Student: How can a nanobody grip a site that mixes greasy side chains with acidic ones? The target is a putative bacterial pterin-4-alpha-carbinolamine dehydratase.

Target: MVGRRGQEGAMAADEDTIEPPHGWELTGDRLHRELEFADFTEAFAFMTRVAAEAERMDHHPDWSNSYNTVTIDLVSHDAGGLTSRDQALAEAINSLVDAPDDV

Starting nanobody: EVQLVESGGGLVQTGGSLRLSCTASGSILIFIALGWYRQVPGTQYELVAGIRIYSPLKYEDSVKGRFTISRDNAKNTLYLQMNSLKPEDTGMYYCAGRDAATNEKSWGQGTQVTVSS

The two are predicted to dock like this:
Amino acid sequence: MVGRRGQEGAMAADEDTIEPPHGWELTGDRLHRELEFADFTEAFAFMTRVAAEAERMDHHPDWSNSYNTVTIDLVSHDAGGLTSRDQALAEAINSLVDAPDDV
Amino acid sequence: EVQLVESGGGLVQTGGSLRLSCTASGSILIFIALGWYRQVPGTQYELVAGIRIYSPLKYEDSVKGRFTISRDNAKNTLYLQMNSLKPEDTGMYYCAGRDAATNEKSWGQGTQVTVSS
Repeated sequence: MVGRRGQEGAMAADEDTIEPPHGWELTGDRLHRELEFADFTEAFAFMTRVAAEAERMDHHPDWSNSYNTVTIDLVSHDAGGLTSRDQALAEAINSLVDAPDDV
Repeated sequence: EVQLVESGGGLVQTGGSLRLSCTASGSILIFIALGWYRQVPGTQYELVAGIRIYSPLKYEDSVKGRFTISRDNAKNTLYLQMNSLKPEDTGMYYCAGRDAATNEKSWGQGTQVTVSS
């Protein structure tokens, strides 16, 4: 019989060493981001693009929209916290929001 | 060819506000991206704020919370509301737009903003 030794944790994740993807805040047990758009049409178009990514990945955000603002929280409810799926979706969203060049 | 013309610059005290306008000679909707740049003479242009289709608004870090970019499509006008101005905001401000069809970048002639101590 092999017992797994509970090392006093794998060093409890030092908050300074947990790095959410750029543009995201680690808020409790989730990744959080607020985004502002030129108007409702652009905010909704953005949400439609995110929805396509979420469906492709079978991982969906907890989010809301108020006029030109979209608030996004990523968490894996079935795991009670963050998983690699949350990070993957955050990075997919980053690909949609980042302007790679100037105007 | 759509031309961009800036207005609204001037001299203002620290802590003051200015509103810049950029009026297009045609429909502003031909641009996939619109933005405000600034330059201190002898330096590179710096993107201050931008709007790009399907993307969130973009702001340079030092102006976040103080500047607001917006557009009025019916008036073919891009705005930059500048609040809580600081001397380091002094510079020539340019409106720019990137044509969605040709990918050409159009620049205005610039409007001077000077923030006094």

Tutor: It must cover the hydrophobic groups without stranding charges away from water or a partner. Every structure and effect here is computed by a model, not measured. Numbering runs sequentially along each chain, without an antibody scheme, and all changes are in the nanobody.

Student: How would Ile32Ser, in CDR1, change the interaction?

Tutor: It is predicted to strengthen it, making this the running best. Neither side chain holds a steady target contact, and the binder's Tyr37 and Lys105 lose polar links to the target's Asp102, so the contacts don't explain the gain.

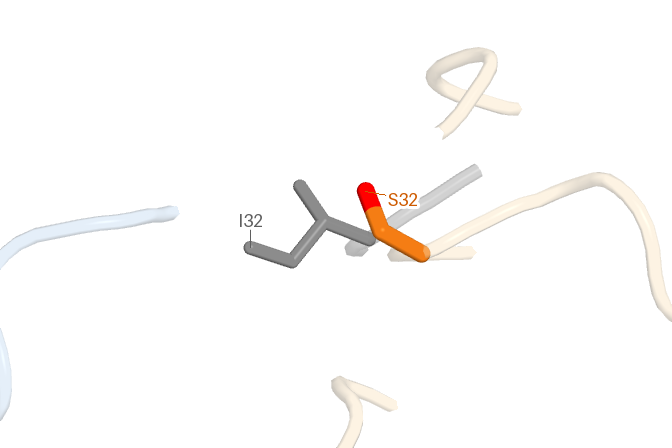
Ile32Ser, with no target residue nearby; close-ups show old side chains gray, new ones orange and target residues blue. In every panel, a dashed line is a polar contact in that particular model; the description keeps to bonds found in a majority of the models.

Student: What happens to binding with Ser55Trp, in CDR2?

Tutor: It likely drops sharply. Serine only grazes the target's Phe37 and Glu42, and with tryptophan the model finds no reliable pose. The rigid double ring may not fit.

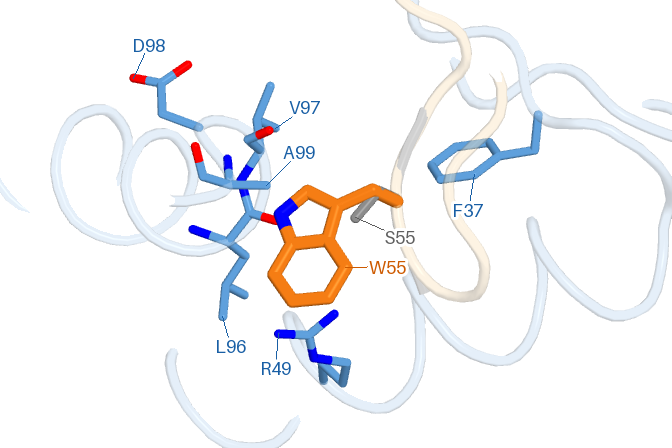
Ser55Trp with the target's Phe37, Arg49 and Leu96 to Ala99.

Student: Rate Tyr54Gly together with Leu57Phe, both in CDR2.

Tutor: Very harmful, most likely, with no dependable pose. In the running best, Tyr54 rests on the target's Ala45 and Arg49, and its backbone hydrogen-bonds to Glu42. Leu57 lies along the target's Glu36, Phe37 and Ala38, pairing backbones with Glu36. This step cannot divide the blame.

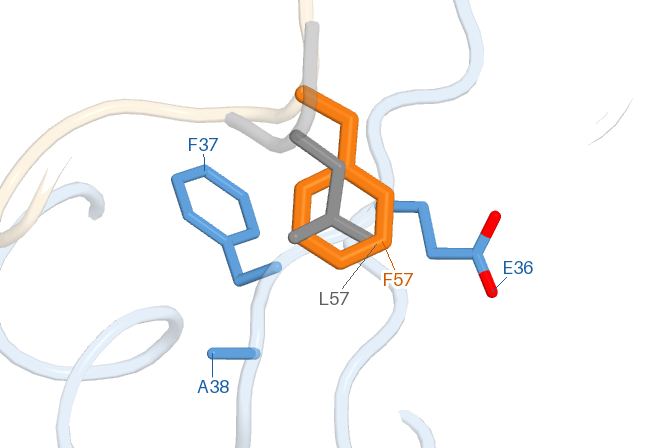
Leu57Phe with the target's Glu36, Phe37 and Ala38.

Student: Is Leu57Phe alone a poorer binder than the running best?

Tutor: Yes, far poorer in the prediction, again without a settled pose. This change suffices for the loss, perhaps because the ring disrupts the close approach that backbone pairing needs.

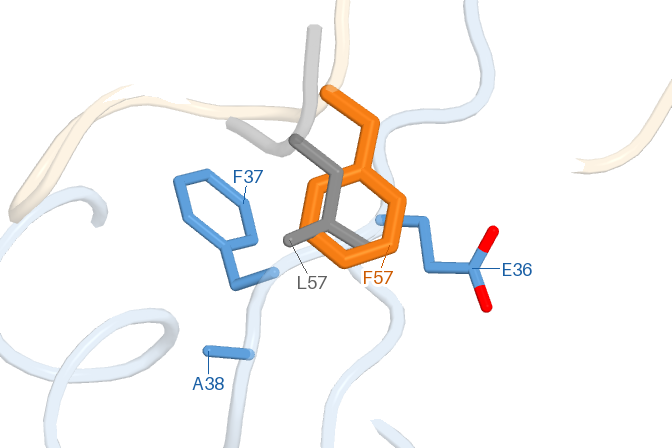
Leu57Phe beside the target's Glu36 to Ala38.

Student: My colleague thinks Arg52Ile with Pro56Ser, in CDR2, weakens binding. Is that true?

Tutor: The model strongly agrees and cannot place this variant reliably. Arg52 hydrogen-bonds to the backbone of the target's Ala99, which isoleucine's side chain cannot do. Pro56 nestles against the target's Leu35, Phe37 and Val97, greasy surroundings less suited to serine. Either change could be responsible.

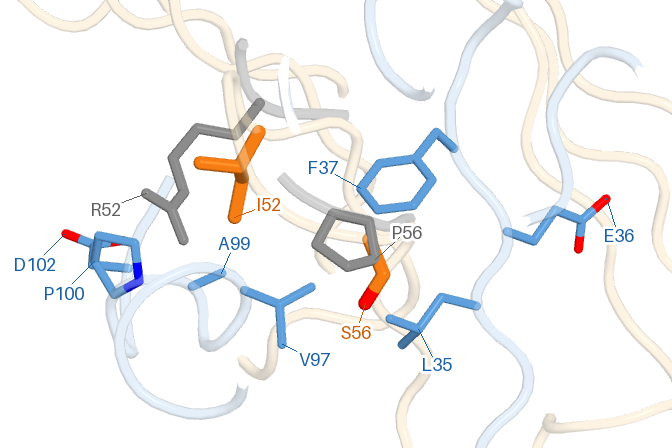
Arg52Ile and Pro56Ser with target residues including Leu35, Phe37, Val97 and Ala99.

Student: Quick check on Leu57Asn: gain, loss or wash?

Tutor: A large predicted loss, with no trustworthy pose. Asparagine is near leucine's size but polar, which suggests that hydrophobic contact with the target's Glu36 to Ala38 matters.

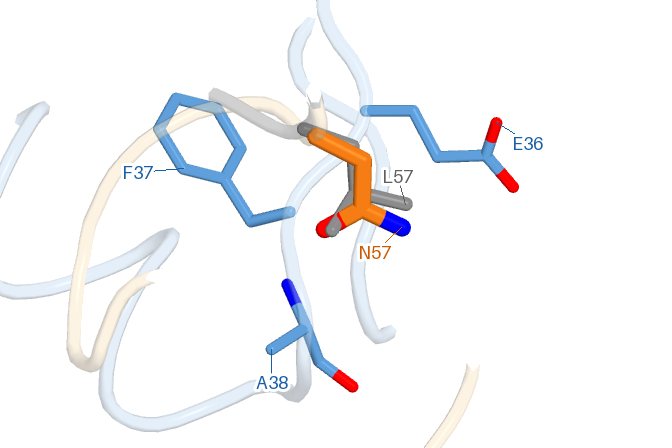
Leu57Asn, laid onto the earlier pose, with the target's Glu36 to Ala38.

Student: How would Leu57His affect the interaction?

Tutor: It is expected to weaken it greatly, and the pose is again uncertain. A flat, polar ring seems a poor substitute for leucine against that same stretch.

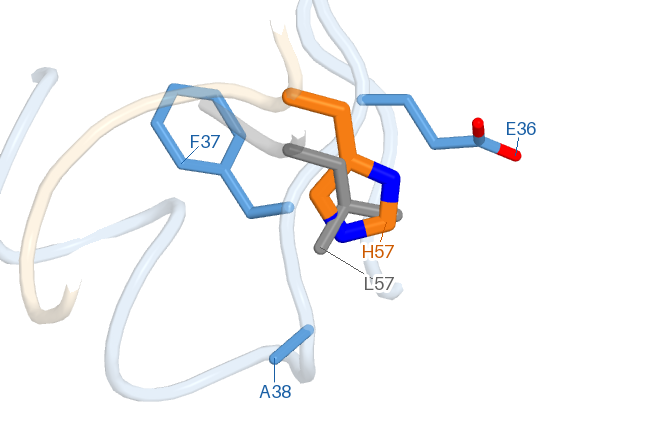
Leu57His with the target's Glu36, Phe37 and Ala38.

Student: What happens with Ala96Leu, in CDR3?

Tutor: Binding likely stays put. Leucine packs against the target's Val103, which alanine only brushes, and the binder's Lys58 gains a salt bridge to the target's Asp101. The extra contacts bring no clear benefit, so alanine stays.

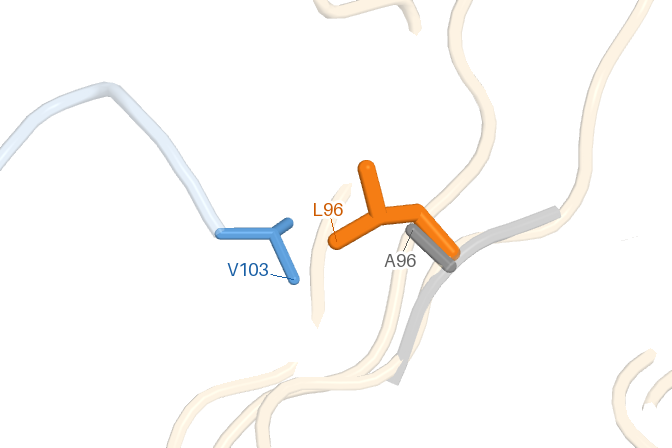
Ala96Leu with the target's Val103.

Student: How do you rate Ser55Arg?

Tutor: Beneficial, most likely, and it joins the running best. Where serine hardly meets the target, arginine reaches its Ala99. Models of the new design also show a hydrogen bond to the target's Leu96 backbone and a salt bridge to Asp101. Unlike tryptophan, a flexible, positive side chain seems to suit this acidic stretch.

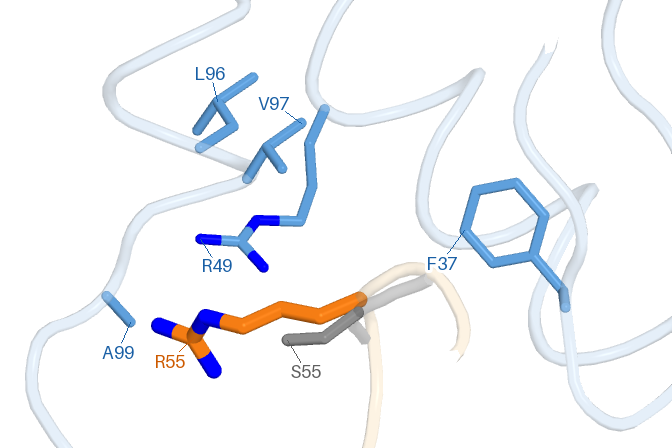
Ser55Arg with the target's Phe37, Arg49, Leu96, Val97 and Ala99.

Student: Is Arg98Leu, in CDR3, a poorer binder?

Tutor: No, it is predicted to be equivalent, and arginine stays. Leucine trades a hydrogen bond to the backbone of the target's Asp102 for packing against that residue. The binder's Arg71 gains a salt bridge to the target's Glu42, while other contacts come and go. That hydrogen bond looks dispensable.

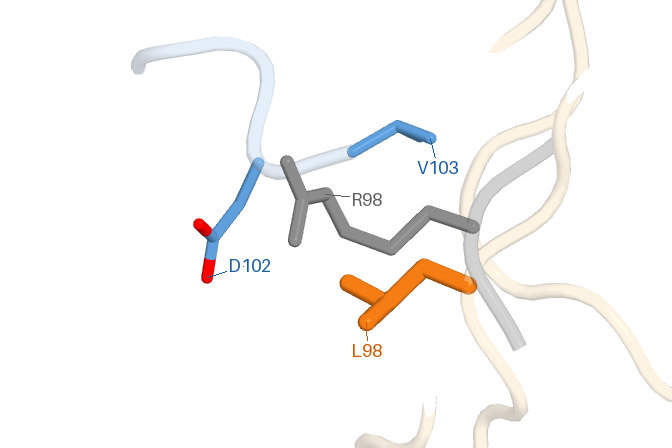
Arg98Leu with the target's Asp102 and Val103.

Student: My colleague expects Ile53Ser with Lys58Arg, in CDR2, to bind more poorly. Your opinion?

Tutor: The prediction is stronger binding, and both enter the running best. Lys58 has no steady contact, whereas arginine packs against the target's Asp102 and forms a salt bridge with it. Ser53, like isoleucine, just skims the target's Glu42, but the binder's Arg71 now pairs with that glutamate. This step alone cannot apportion the credit.

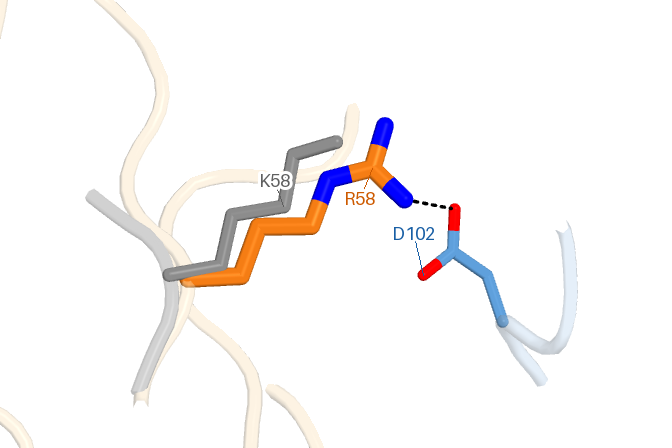
Lys58Arg with the target's Asp102.

Student: Arg55Phe plus Leu57Val: gain, loss or wash?

Tutor: A large loss, by the model. Phenylalanine lies along the target's Leu96 to Ala99 but gives up arginine's hydrogen bond and salt bridge. Valine keeps the backbone pairing but loses the target's Ala38, and the binder's Arg52 loses its backbone partners. The two effects are entangled.

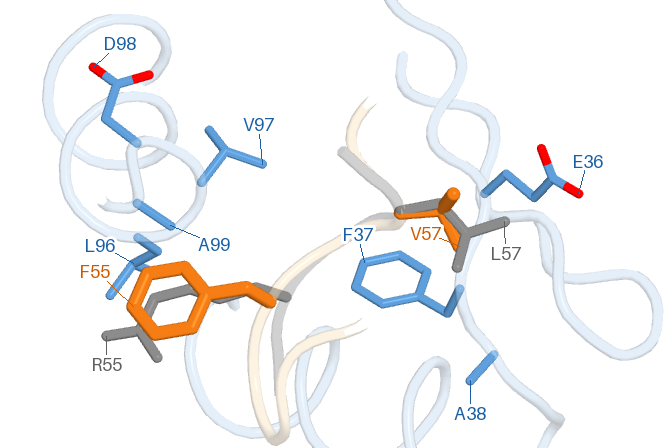
Arg55Phe and Leu57Val with the target's Glu36 to Ala38 and Leu96 to Ala99.

Student: How would Ser53Thr change the interaction?

Tutor: It is predicted to weaken it. Both residues scarcely reach the target's Glu42, so contacts offer no explanation. Perhaps the added methyl group disturbs the loop.

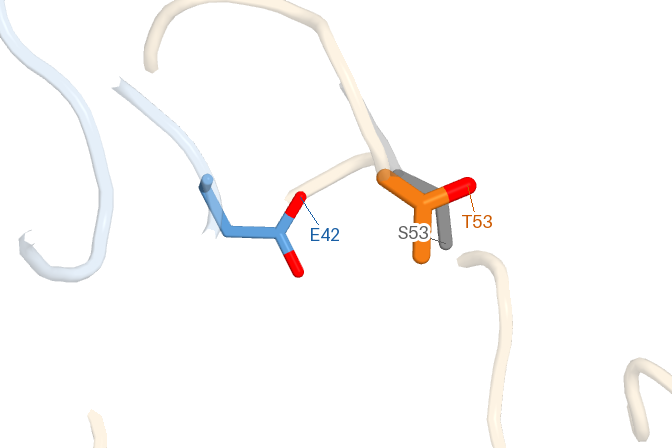
Ser53Thr with the target's Glu42.

Student: And what happens with Ser53Ile, restoring the original residue?

Tutor: Binding likely falls steeply. Isoleucine presses on the target's Glu42, and the binder's Arg71 loses its salt bridge there. With Arg58 retained, this shows serine's own contribution in the model. Alongside threonine, it suggests that branched bulk is unwelcome here.

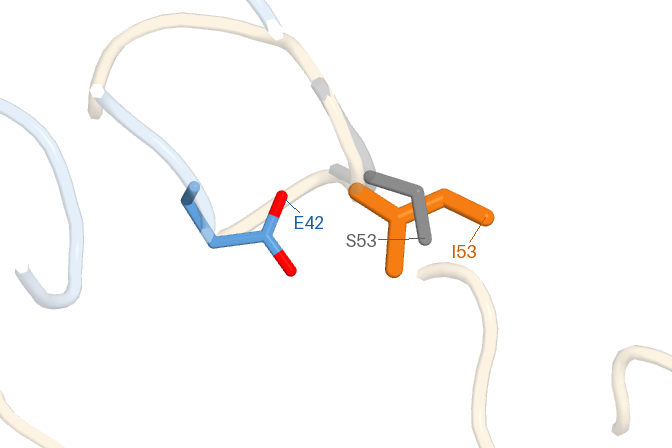
Ser53Ile with the target's Glu42.

Student: Rate Ile51Val with Tyr54Leu, both in CDR2.

Tutor: Harmful, most likely. Valine retreats from the target's Ala38. Leucine keeps backbone hydrogen bonding but loses tyrosine's packing on the target's Ala45 and Arg49. The binder's Arg55 ends up near that like-charged Arg49, and both it and Arg71 lose salt bridges. Neither change is isolated.

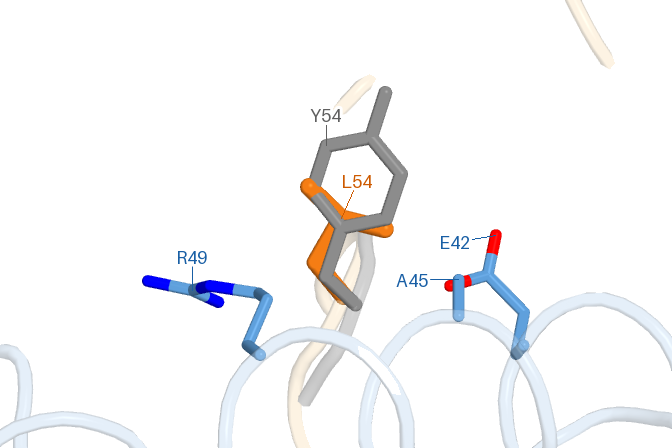
Tyr54Leu with the target's Glu42, Ala45 and Arg49.

Student: Is Arg55Ile with Gly97Tyr, in CDR3, a poorer binder?

Tutor: Yes, much poorer as modelled, with no convincing pose. Isoleucine cannot make arginine's polar bonds to the target's Leu96 and Asp101, and tyrosine adds bulk where glycine brushes its Val103. Either might be the cause.

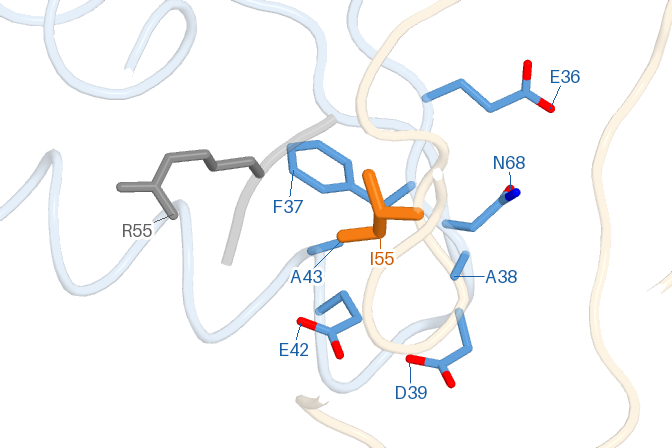
Arg55Ile, laid onto the earlier pose, with target residues including Glu36 to Asp39 and Glu42.

Student: My colleague says Leu34Tyr, in CDR1, weakens binding. Do you agree?

Tutor: The prediction agrees. Both side chains make only glancing contact with the target's Val103. The binder's Trp107 gains packing there, while its Arg52 leaves the target's Asp101, so the effect may be indirect.

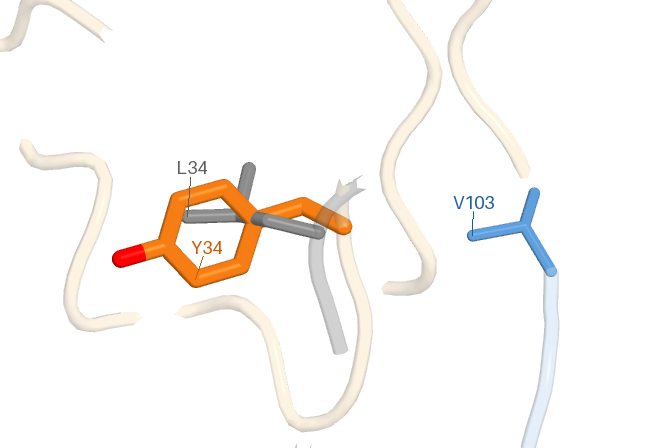
Leu34Tyr with the target's Val103.

Student: Pro56Asn: gain, loss or wash?

Tutor: A heavy predicted loss, with no reliable pose. Proline covers the target's Leu35, Phe37 and Val97 and restrains the loop's backbone. Polar, more flexible asparagine probably does neither job well.

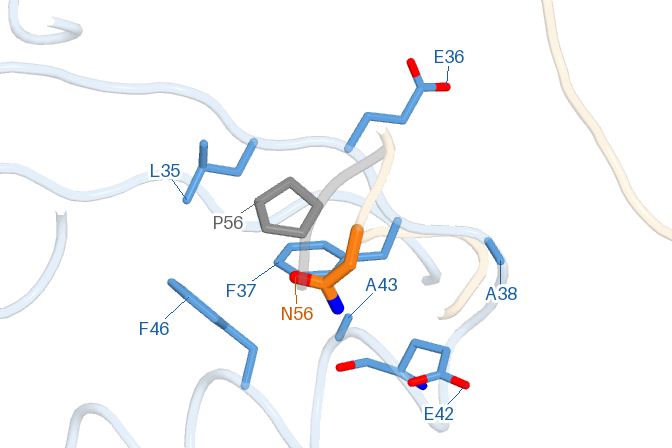
Pro56Asn, laid onto the earlier pose, with target residues including Leu35, Phe37 and Phe46.

Student: How would Leu57Val alone change the interaction?

Tutor: It is predicted to weaken it greatly, although valine keeps the backbone pairing and touches the same target residues. The binder's Arg55 loses its salt bridge to the target's Asp101, so the shorter side chain may shift the loop. The earlier loss with Arg55Phe therefore need not come from phenylalanine.

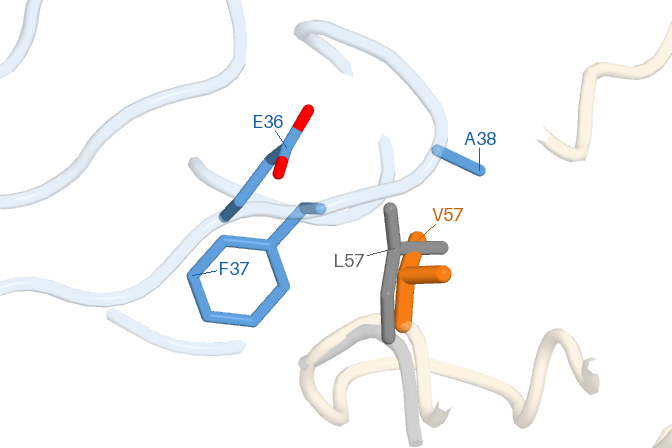
Leu57Val with the target's Glu36, Phe37 and Ala38.

Student: Which design is best overall?

Tutor: The one carrying Ile32Ser, Ile53Ser, Ser55Arg and Lys58Arg. It is predicted to bind far better than the start, with a confidently modelled interface.

Final nanobody: EVQLVESGGGLVQTGGSLRLSCTASGSILIFSALGWYRQVPGTQYELVAGIRSYRPLRYEDSVKGRFTISRDNAKNTLYLQMNSLKPEDTGMYYCAGRDAATNEKSWGQGTQVTVSS

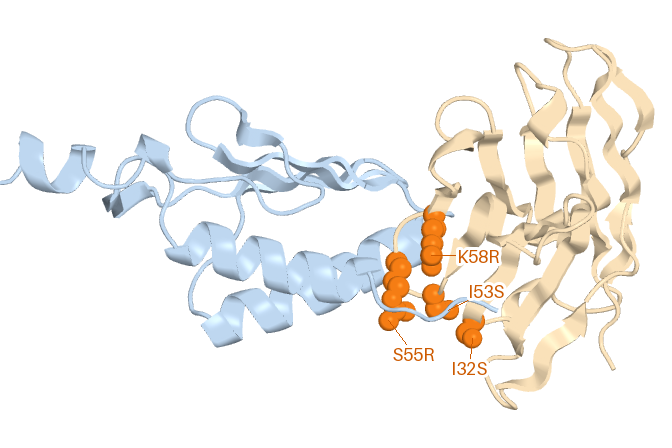
The final complex, target pale blue and binder pale orange, with changed side chains as orange spheres.

Student: So what does this target want?

Tutor: The predictions favor an interface built around CDR2. Keep Pro56 on the target's hydrophobic Leu35, Phe37 and Val97, and Leu57 along Glu36 to Ala38 with the backbones paired. At 57, aromatic, polar and shorter replacements all fare badly, as does asparagine at 56.

They also favor arginines facing the target's acids: Arg55 to Asp101, Arg58 to Asp102, and the framework's Arg71 to Asp39 and Glu42, though only Arg55 is tested alone. The binder's Ile51, Arg52 and Tyr54 seem worth keeping, but are changed only in pairs.

Serine is preferred at 32 and 53. Avoid branched side chains at 53, tryptophan at 55 and tyrosine at 34. Added hydrophobic packing from CDR3 positions 96 and 98 brings no predicted gain.